Client: A methionine sits between two cysteines, in a Cys-Asp-Met-Cys stretch of my target, an HMA domain-containing protein from Bacteroidota. I want an antibody Fv against this protein.

The target: MKRAKLLIVFLLVTIAFSSNAQSKKLVKESFKVWGKCDMCQERIEDFSYEIEGVKFCRWNISTKIFNVKYDPKKTSTEKIQKAIASIGHDTELYSAKEEDYNNLHFCCKYERKK

The starting Fv: VH: QVQLQESGPGLVKPSETLSLTCTVSGGSITEPRVRWGWIRQPPGKGLEWIGSIKYRRSPYYNPSLKSRVTISVDTSKNQFSLKMNSMTAADTAVYYCARRESLFIGSGGGIDYNYFAYWGQGTLVTVSS VL: QSALTQPPSVSGAPGQRVAISCTGSSANIWGFNMIHWYQQLPRTAPKLLIYGSNLRPSGVPDRFSGSQSGTSASLVITGLQPEDEADYFCQSRENGKRQYVFGTGTKVTVL

Predicted structure:
């Protein structure tokens, strides 16, 4: 009786601490962003931090994978991908407009998404 | 409100290593949108960019100096540093630390801006005999 | 050879207009990069004066203006004041690289 009640209280406290400790407002997502060089990396990452709700991001030059942590109350993967496409970089969900791609520096002229 | 302050020795002997530190106040060295740079000015001469660093990224260096330069970040002290090996009289200069901004202007694909908005006061480093 | 070339000096009387050119190589500096300008008063650090070719930070008087066309940029000071006596530097980025280049500098003398 006491051990079972103590286990229940301990479990409830553990669950509560786990819920509170999660800072659970952030979502992690990964998706491809097309780009070519370290200038693209600077460009993609610095711009992405301007998107309201983005808390952390990193774009890998070799794999083209963009990793992001964001506040789902402020933004979404769709909004983030659309915003990145608006500065000339194709994403899984959105292709950049031809004008925006053509405005990229020549070293950033990656091979576009099919 | 961001302020930068250089510190380190004002005198370095030839062939020795310069070590300078920039202390950042009114902002964080880990700010994800900015870069931290070193720029020098020989007396009566122009400005030369030495290199820049972002927290959790490899630094970039002026190719003419790259073989002798190391820039690093110390988050516990809110500082970044410059080490320059093999100092010579030609390296006598005022050394500035600065924060580099990146800005995007224009709808839908803007032009990149990269400028140094905040500067330290500078520290004179003399390489002598 | 990447360089931003400026005249070594310009001068004007108070109230006059002076212009400072900044000329770069089309192969090495331009592309989509913008020109920025810094004012350096005697024995002080450089201060951002113009960014993005023609934008003024808060606190910079409207008598300072910038423009850019092709591989050339210009800083214009109208209504020249004694306190404008300083060195002026343009700055841009090496084309296709993470390298920053400052102009050779222009000393403005107020007569």
């Amino acid at each position: 009786m006491k051990r079972a009640k103590l286990l229940i209280v301990f479990l409830l406290v553990t669950i509560a601490f786990s819920s509170n400790a999660q800072s659970k407002k952030l979502v992690k997502e990964s998706f491809k962003v097309w780009g070519k060089c370290d200038m693209c990396q600077e460009r993609i990452e610095d711009f992405s931090y301007e998107i309201e709700g983005v808390k952390f991001c990193r774009w890998n030059i070799s794999t083209k994978i963009f990793n992001v942590k964001y506040d789902p109350k402020k933004t979404s993967t769709e909004k983030i991908q659309k915003a990145i496409a608006s500065i000339g970089h194709d994403t899984e969900l959105y292709s950049a407009k031809e004008e925006d791609y053509n405005n990229l520096h020549f070293c950033c002229k990656y091979e576009r998404k099919k | 409100q961001v302020q930068l302050q250089e510190s380190g020795p004002g005198l370095v002997k030839p062939s020795e290593t310069l070590s300078l530190t920039c202390t950042v106040s009114g902002g964080s060295i880990t700010e994800p949108r900015v870069r931290w740079g070193w720029i020098r000015q020989p007396p009566g001469k122009g400005l030369e960019w030495i290199g820049s660093i972002k927290y959790r990224r490899s630094p970039y260096y002026n190719p003419s100096l790259k073989s002798r330069v190391t820039i690093s970040v110390d988050t516990s002290k809110n500082q970044f540093s410059l080490k320059m090996n093999s100092m010579t009289a030609a390296d006598t200069a005022v050394y500035y630390c600065a924060r580099r901004e990146s800005l995007f202007i224009g709808s839908g694909g803007g032009i990149d801006y990269n400028y140094f908005a905040y500067w330290g006061q500078g520290t004179l480093v003399t390489v002598s005999s | 050879q990447s360089a931003l070339t400026q005249p070594p000096s310009v001068s004007g009387a108070p109230g006059q207009r002076v212009a400072i050119s900044c000329t770069g190589s089309s192969a090495n500096i331009w592309g989509f990069n913008m020109i920025h300008w810094y004012q350096q008063l005697p024995r002080t650090a450089p201060k951002l004066l113009i960014y993005g070719s023609n934008l003024r930070p808060s606190g910079v008087p409207d008598r300072f203006s910038g423009s850019q066309s092709g591989t050339s940029a210009s800083l214009v000071i109208t209504g020249l004041q004694p306190e404008d006596e300083a060195d002026y530097f343009c700055q841009s980025r090496e084309n296709g690289k993470r390298q920053y280049v400052f102009g050779t500098g222009t000393k403005v003398t107020v007569l």

Consultant: All structures and binding changes here come from computation, not from the lab. Numbering runs sequentially along each chain. The starting Fv has no reliable predicted position on the target.

Client: So light Asn95, in CDR-L3, has no defined partner. Does light Asn95→Phe favour binding or disfavour it?

Consultant: Favours it, the predictions say, and this becomes the current lead. The ring rests against target His105, Phe106 and Cys107, probably supplying a nonpolar anchor that the small amide cannot.

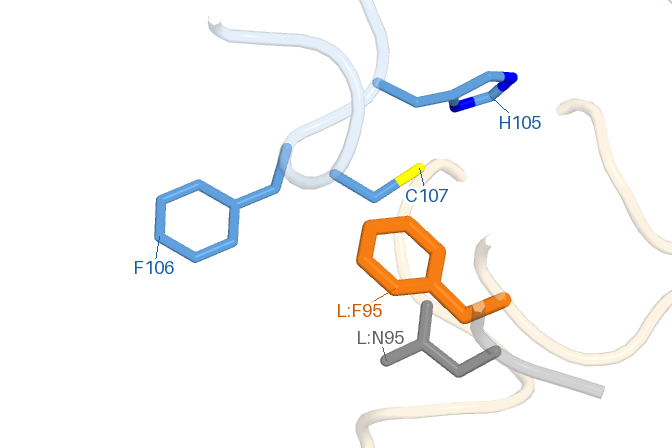
Light Asn95→Phe beside target His105, Phe106 and Cys107, with the old side chain gray, the new one orange and the target's residues blue. Throughout, dashed lines are the polar contacts of just the one model drawn; the discussion ignores those that don't recur across predictions.

Client: Light Ile35, in CDR-L1, makes no consistent target contact. Does light Ile35→Val bind less well than the current lead?

Consultant: Yes, less well, as modelled, and the binding position becomes uncertain. Contacts don't explain this; the longer side chain may support the loop.

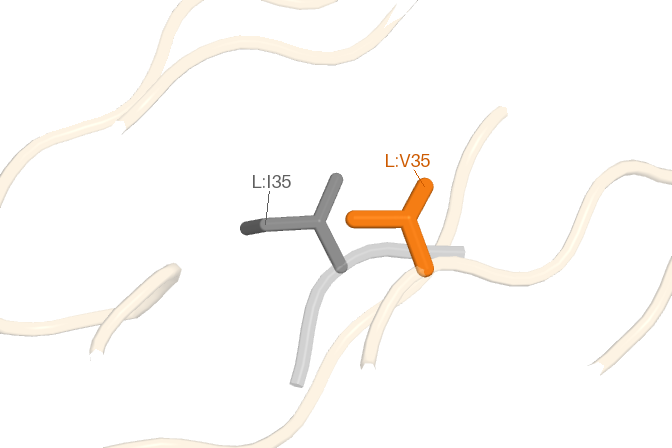
Light Ile35→Val, with no target residue near enough to draw.

Client: Heavy Arg33, in CDR-H1, lies against target Glu50. Does binding get worse or better with heavy Arg33→Asn?

Consultant: Worse, most likely: no dependable complex is predicted. Asparagine lacks the reach and positive charge that presumably suit this acidic helix.

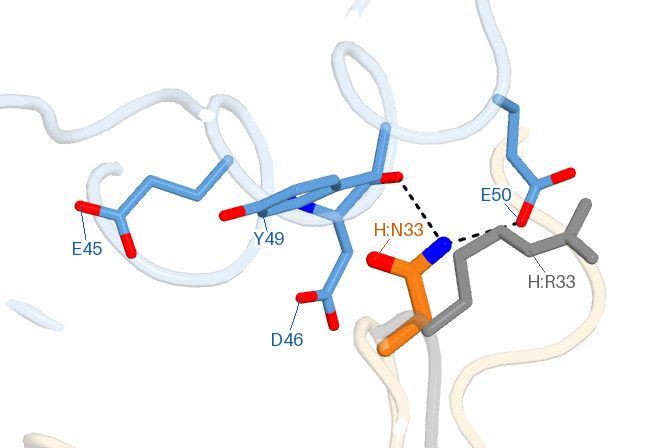
Heavy Arg33→Asn near target Glu45, Asp46, Tyr49 and Glu50.

Client: Heavy Ser107 grazes target Ser86, light Met34 packs against target Met39 and His105, and light Gly96 skims target Cys37, Asp38, Met39 and Cys107. Rate heavy Ser107→Tyr/light Met34→Ser/light Gly96→Val for affinity.

Consultant: Null, by prediction, so the current lead stays. The valine meets target Phe106, the tyrosine and serine find no lasting partner, and heavy Arg35 loses its salt bridge to target Asp46. Gains and losses may cancel.

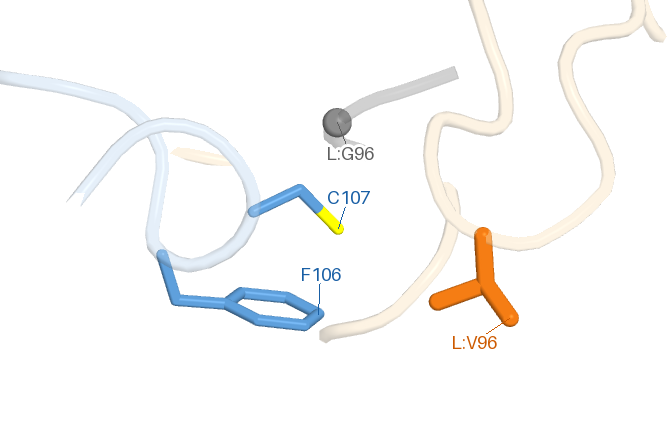
Light Gly96→Val with target Phe106 and Cys107.

Client: Heavy Pro32, in CDR-H1, sits against target Tyr49. Does heavy Pro32→Asn make the binder stickier?

Consultant: Yes, far stickier in the model, and we carry it forward. Asparagine hydrogen-bonds to target Glu50 and the backbone of target Asp46, while heavy Arg33 now also packs against that aspartate. Proline cannot donate hydrogen bonds, and replacing it may also let the loop settle onto the helix.

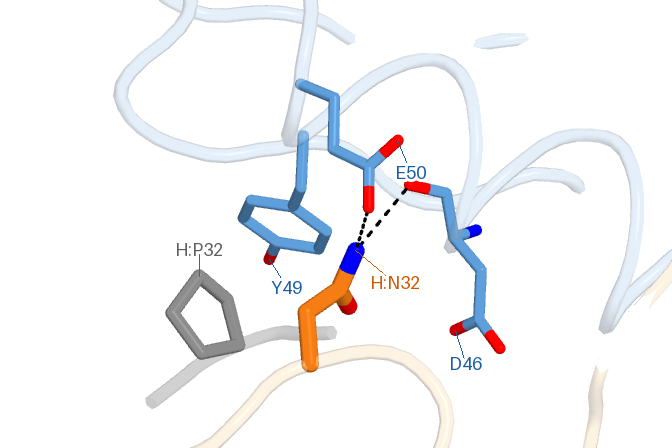
Heavy Pro32→Asn with target Asp46, Tyr49 and Glu50.

Client: Heavy Ser107 brushes target Ser86 and Ile87, light Asn33 has no regular partner, and light Gly96 just reaches target Asp38. Does heavy Ser107→Gly/light Asn33→Gln/light Gly96→Met bind less or more avidly?

Consultant: Less avidly, by prediction. The Fv shifts, the glycine skims target Glu99 and Asp100, and neither new light residue engages. Light Arg93 loses its salt bridge to target Asp38. No single mutation can be blamed.

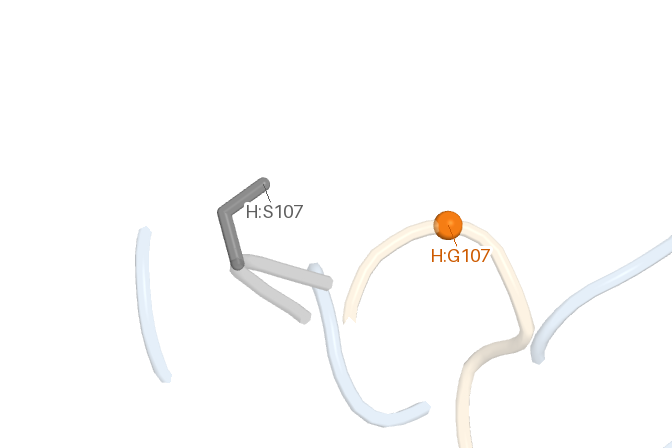
Heavy Ser107→Gly, with no target residue within drawing range.

Client: Heavy Arg33 forms a salt bridge with target Glu50, and heavy Gly108 lies lightly against target residues including Arg43 and Asp100. Light Arg98 pairs with target Asp38 and Glu42 and hydrogen-bonds to target Gln41. Does heavy Arg33→His/heavy Gly108→Glu/light Arg98→Asp favour binding?

Consultant: It strongly disfavours it in the model, leaving no reliable complex. Removing two arginines and adding two acids plausibly repels this acidic surface, though the individual effects are unresolved.

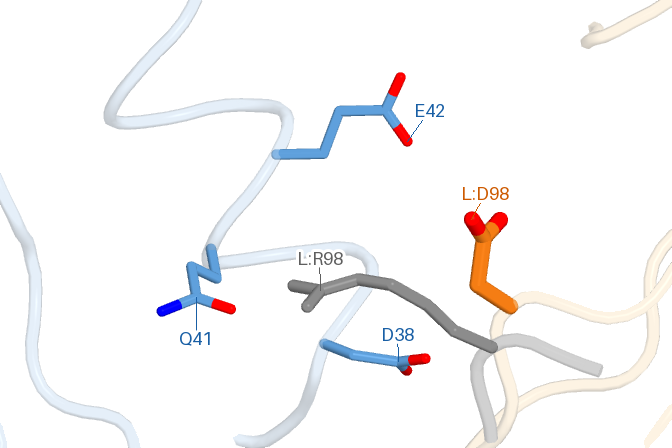
Light Arg98→Asp with target Asp38, Gln41 and Glu42.

Client: Heavy Gly110, in CDR-H3, grazes target Arg43, Asn103 and His105. Does heavy Gly110→Tyr bind less well?

Consultant: No, about as well, it is predicted, so we keep glycine. The tyrosine packs against target Arg43 and makes a backbone hydrogen bond to it. There seems to be room for a ring, but little reward.

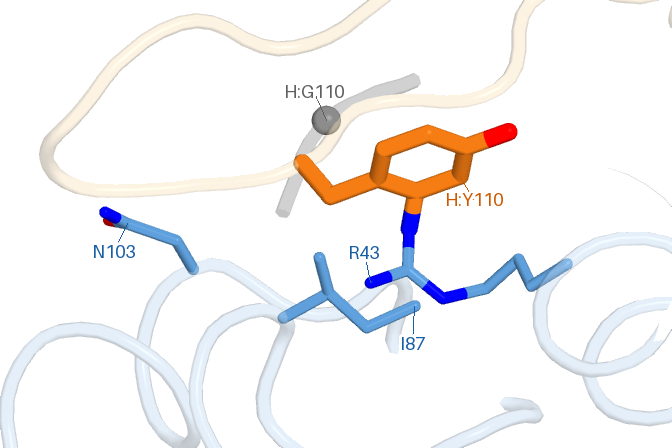
Heavy Gly110→Tyr with target Arg43, Ile87 and Asn103.

Client: Light Arg93, in CDR-L3, makes salt bridges with target Asp38 and Glu42. Is binding worse or better with light Arg93→Ile?

Consultant: Much worse, the modelling suggests. Isoleucine only brushes target Met39, and light Arg98 also loses its bridge to target Asp38. A nonpolar side chain probably leaves these carboxylates short of partners.

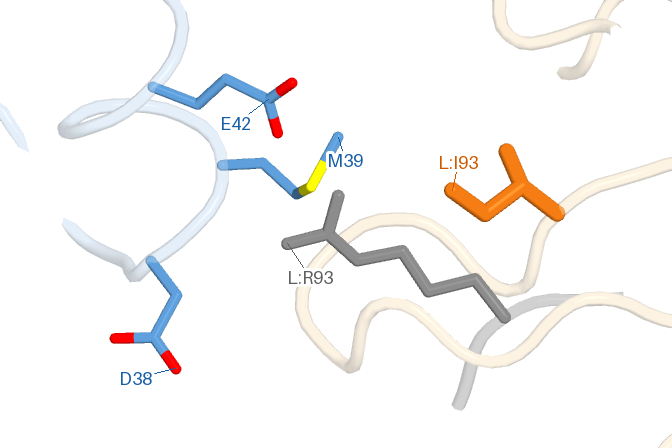
Light Arg93→Ile with target Asp38, Met39 and Glu42.

Client: Light Lys97, in the same loop, has only marginal contact with target Asp38. How do you rate light Lys97→Leu?

Consultant: Strongly negative for predicted affinity. Leucine holds no contact, and the bridge from light Arg93 to target Asp38 disappears. The lysine may help through longer-range attraction or by shaping the loop.

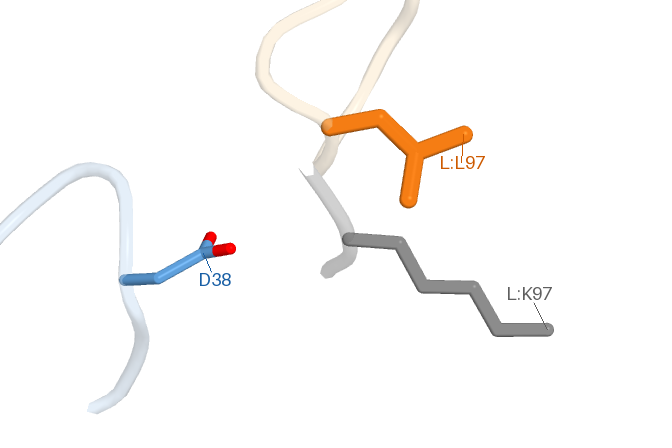
Light Lys97→Leu near target Asp38.

Client: Heavy Arg100, in CDR-H3, forms a salt bridge with target Glu42. Does heavy Arg100→Lys make the binder stickier?

Consultant: No, far less sticky, as computed. Lysine keeps that bridge, yet heavy Asn32 loses its bond to the target Asp46 backbone and light Arg98 its bridge to target Asp38. Charge alone seems insufficient; arginine's broad, flat tip may hold the surrounding geometry.

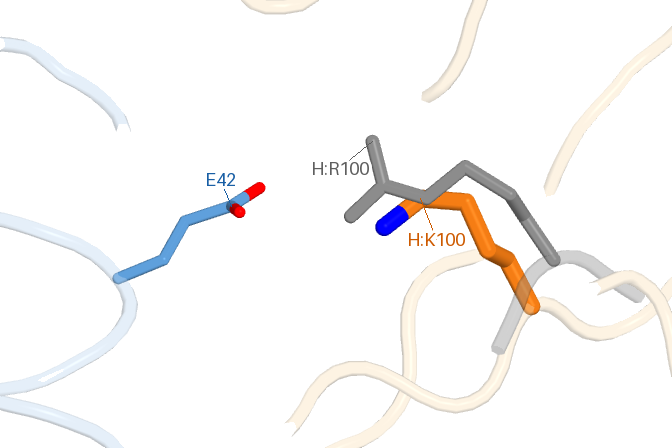
Heavy Arg100→Lys with target Glu42.

Client: Heavy Phe104 rests on target Phe47, heavy Ser107 brushes target Ser86 and Ile87, and light Trp30 has no stable contact. Does heavy Phe104→Ile/heavy Ser107→Gly/light Trp30→Gly bind less or more avidly?

Consultant: More avidly, by prediction, and all three enter the current lead. The Fv shifts. Isoleucine nestles against target Arg43, Phe47 and Ile87, with a backbone hydrogen bond to target Glu50. Heavy Gly107 bonds backbone to backbone with target Ser86, while light Gly30 stays unengaged. Heavy Asn32 moves from the target Asp46 backbone to target Tyr49. CDR-H3 may fit more snugly, but the credit cannot be divided, and the same heavy glycine appeared in an earlier, poorer design.

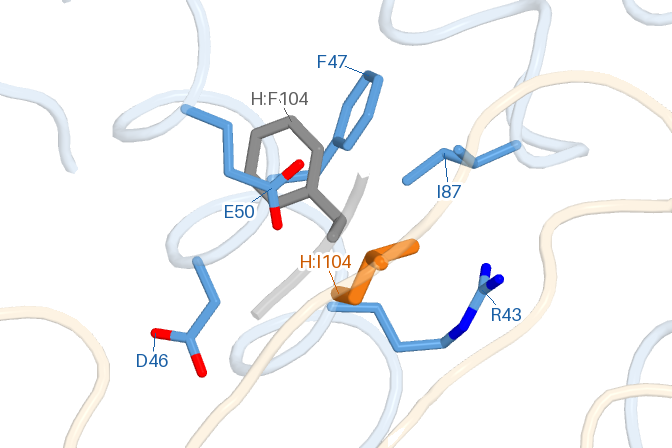
Heavy Phe104→Ile with target Arg43, Asp46, Phe47, Glu50 and Ile87.

Client: Heavy Ser102, in CDR-H3, hydrogen-bonds to target Asp46. Does heavy Ser102→Leu favour binding or disfavour it?

Consultant: Disfavours it, in the model. Leucine presses against target Glu42 and Asp46 but has no hydroxyl to offer them, and heavy Ile104 loses its bond to target Glu50. A small polar residue seems better suited.

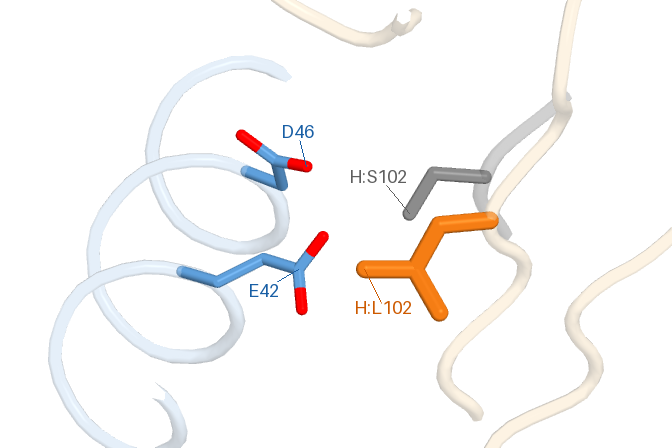
Heavy Ser102→Leu with target Glu42 and Asp46.

Client: Heavy Arg35, in CDR-H1, bridges target Glu42 and Asp46. Does heavy Arg35→Tyr bind less well than the current lead?

Consultant: Yes, far less well, as predicted. Tyrosine still touches target Glu42, but both salt bridges go and the Fv shifts. Heavy Lys54 and Arg57 take up target Asp46, apparently without compensating in this arrangement.

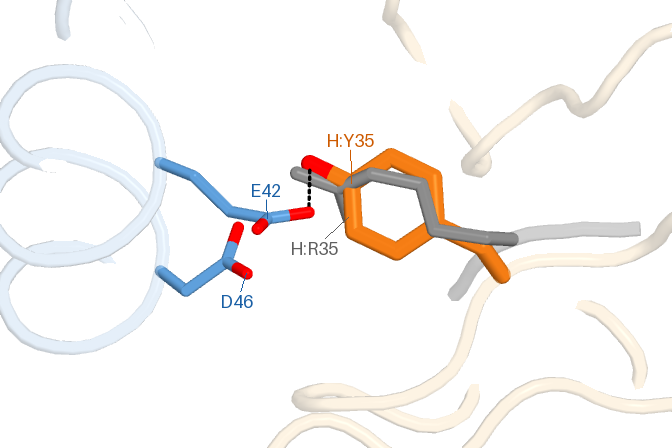
Heavy Arg35→Tyr with target Glu42 and Asp46.

Client: Heavy Ser102 bonds to target Asp46, heavy Gly106 skims target Phe47, Ser86 and Ile87, and light Asn33 grazes target His105. Worse or better with heavy Ser102→Leu/heavy Gly106→Val/light Asn33→Ile?

Consultant: Much worse, the prediction says. Leucine again trades the hydrogen bond for packing, valine meets target Phe47, and isoleucine finds no steady partner. The drop exceeds that for leucine alone, so one or both of the others probably add harm.

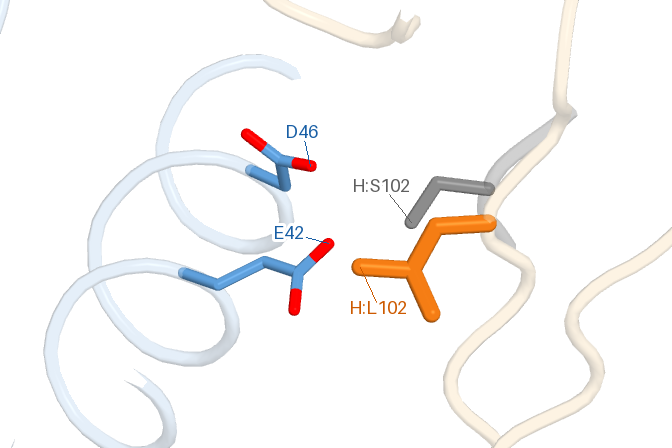
Heavy Ser102→Leu beside target Glu42 and Asp46, in the triple mutant.

Client: Light Ile29, in CDR-L1, has no persistent target contact. Rate light Ile29→Tyr.

Consultant: Strongly negative for computed affinity. Tyrosine doesn't engage the target either, yet heavy Arg100 loses a bridge to target Asp46 and heavy Tyr60 leaves target Met39. The cause looks indirect, perhaps a bulky ring distorting the loop.

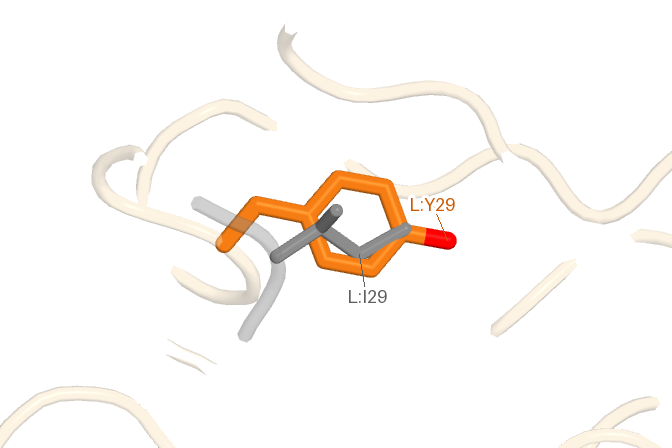
Light Ile29→Tyr, with no target residue close enough to show.

Client: Heavy Arg35 bridges target Glu42 and Asp46, heavy Ile105 brushes target Ile87, and light Phe32 lies against target Arg43 and His105. Does heavy Arg35→Tyr/heavy Ile105→Gly/light Phe32→Glu make the binder stickier?

Consultant: No, about equally sticky in the model, so the current lead stands. The Fv docks differently: tyrosine hydrogen-bonds to target Asp46, glycine has no firm contact, and glutamate pairs with target Lys36 and packs against target Cys107. The new arrangement may explain why the tyrosine, costly alone, is tolerated here.

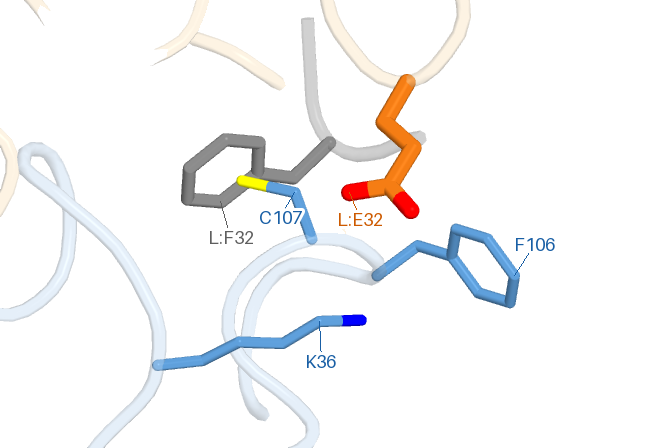
Light Phe32→Glu with target Lys36, Phe106 and Cys107.

Client: Which design comes out best overall?

Consultant: The one carrying heavy Pro32→Asn/heavy Phe104→Ile/heavy Ser107→Gly/light Trp30→Gly/light Asn95→Phe. It is predicted to bind far better than the start, with moderate confidence in its interface.

Its sequence: VH: QVQLQESGPGLVKPSETLSLTCTVSGGSITENRVRWGWIRQPPGKGLEWIGSIKYRRSPYYNPSLKSRVTISVDTSKNQFSLKMNSMTAADTAVYYCARRESLIIGGGGGIDYNYFAYWGQGTLVTVSS VL: QSALTQPPSVSGAPGQRVAISCTGSSANIGGFNMIHWYQQLPRTAPKLLIYGSNLRPSGVPDRFSGSQSGTSASLVITGLQPEDEADYFCQSREFGKRQYVFGTGTKVTVL

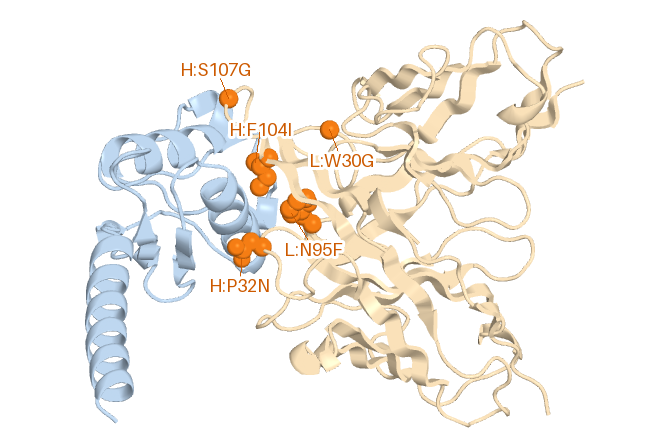
The final complex, with the target pale blue, the binder pale orange and side chains that differ from the start as orange spheres.

Client: What does this target want from a binder?

Consultant: The predictions favour arginines facing its acidic helix: heavy Arg35 and Arg100 at target Glu42 and Asp46, heavy Arg33 at target Glu50, light Arg93 at target Glu42, and light Arg98 at target Asp38. Heavy position 102 suits a small hydrogen-bond donor, and heavy 32 prefers asparagine to proline.

Around that core, they favour an aromatic ring at light 95, against target Met39 and His105. The best design also sets heavy Ile104 against target Phe47 and Ile87, with nearby glycines making backbone hydrogen bonds.

They argue against putting nonpolar or acidic side chains opposite the carboxylates, swapping heavy Arg100 for lysine, or assuming that light Ile29, Ile35 and Lys97 are free to change because they make little contact.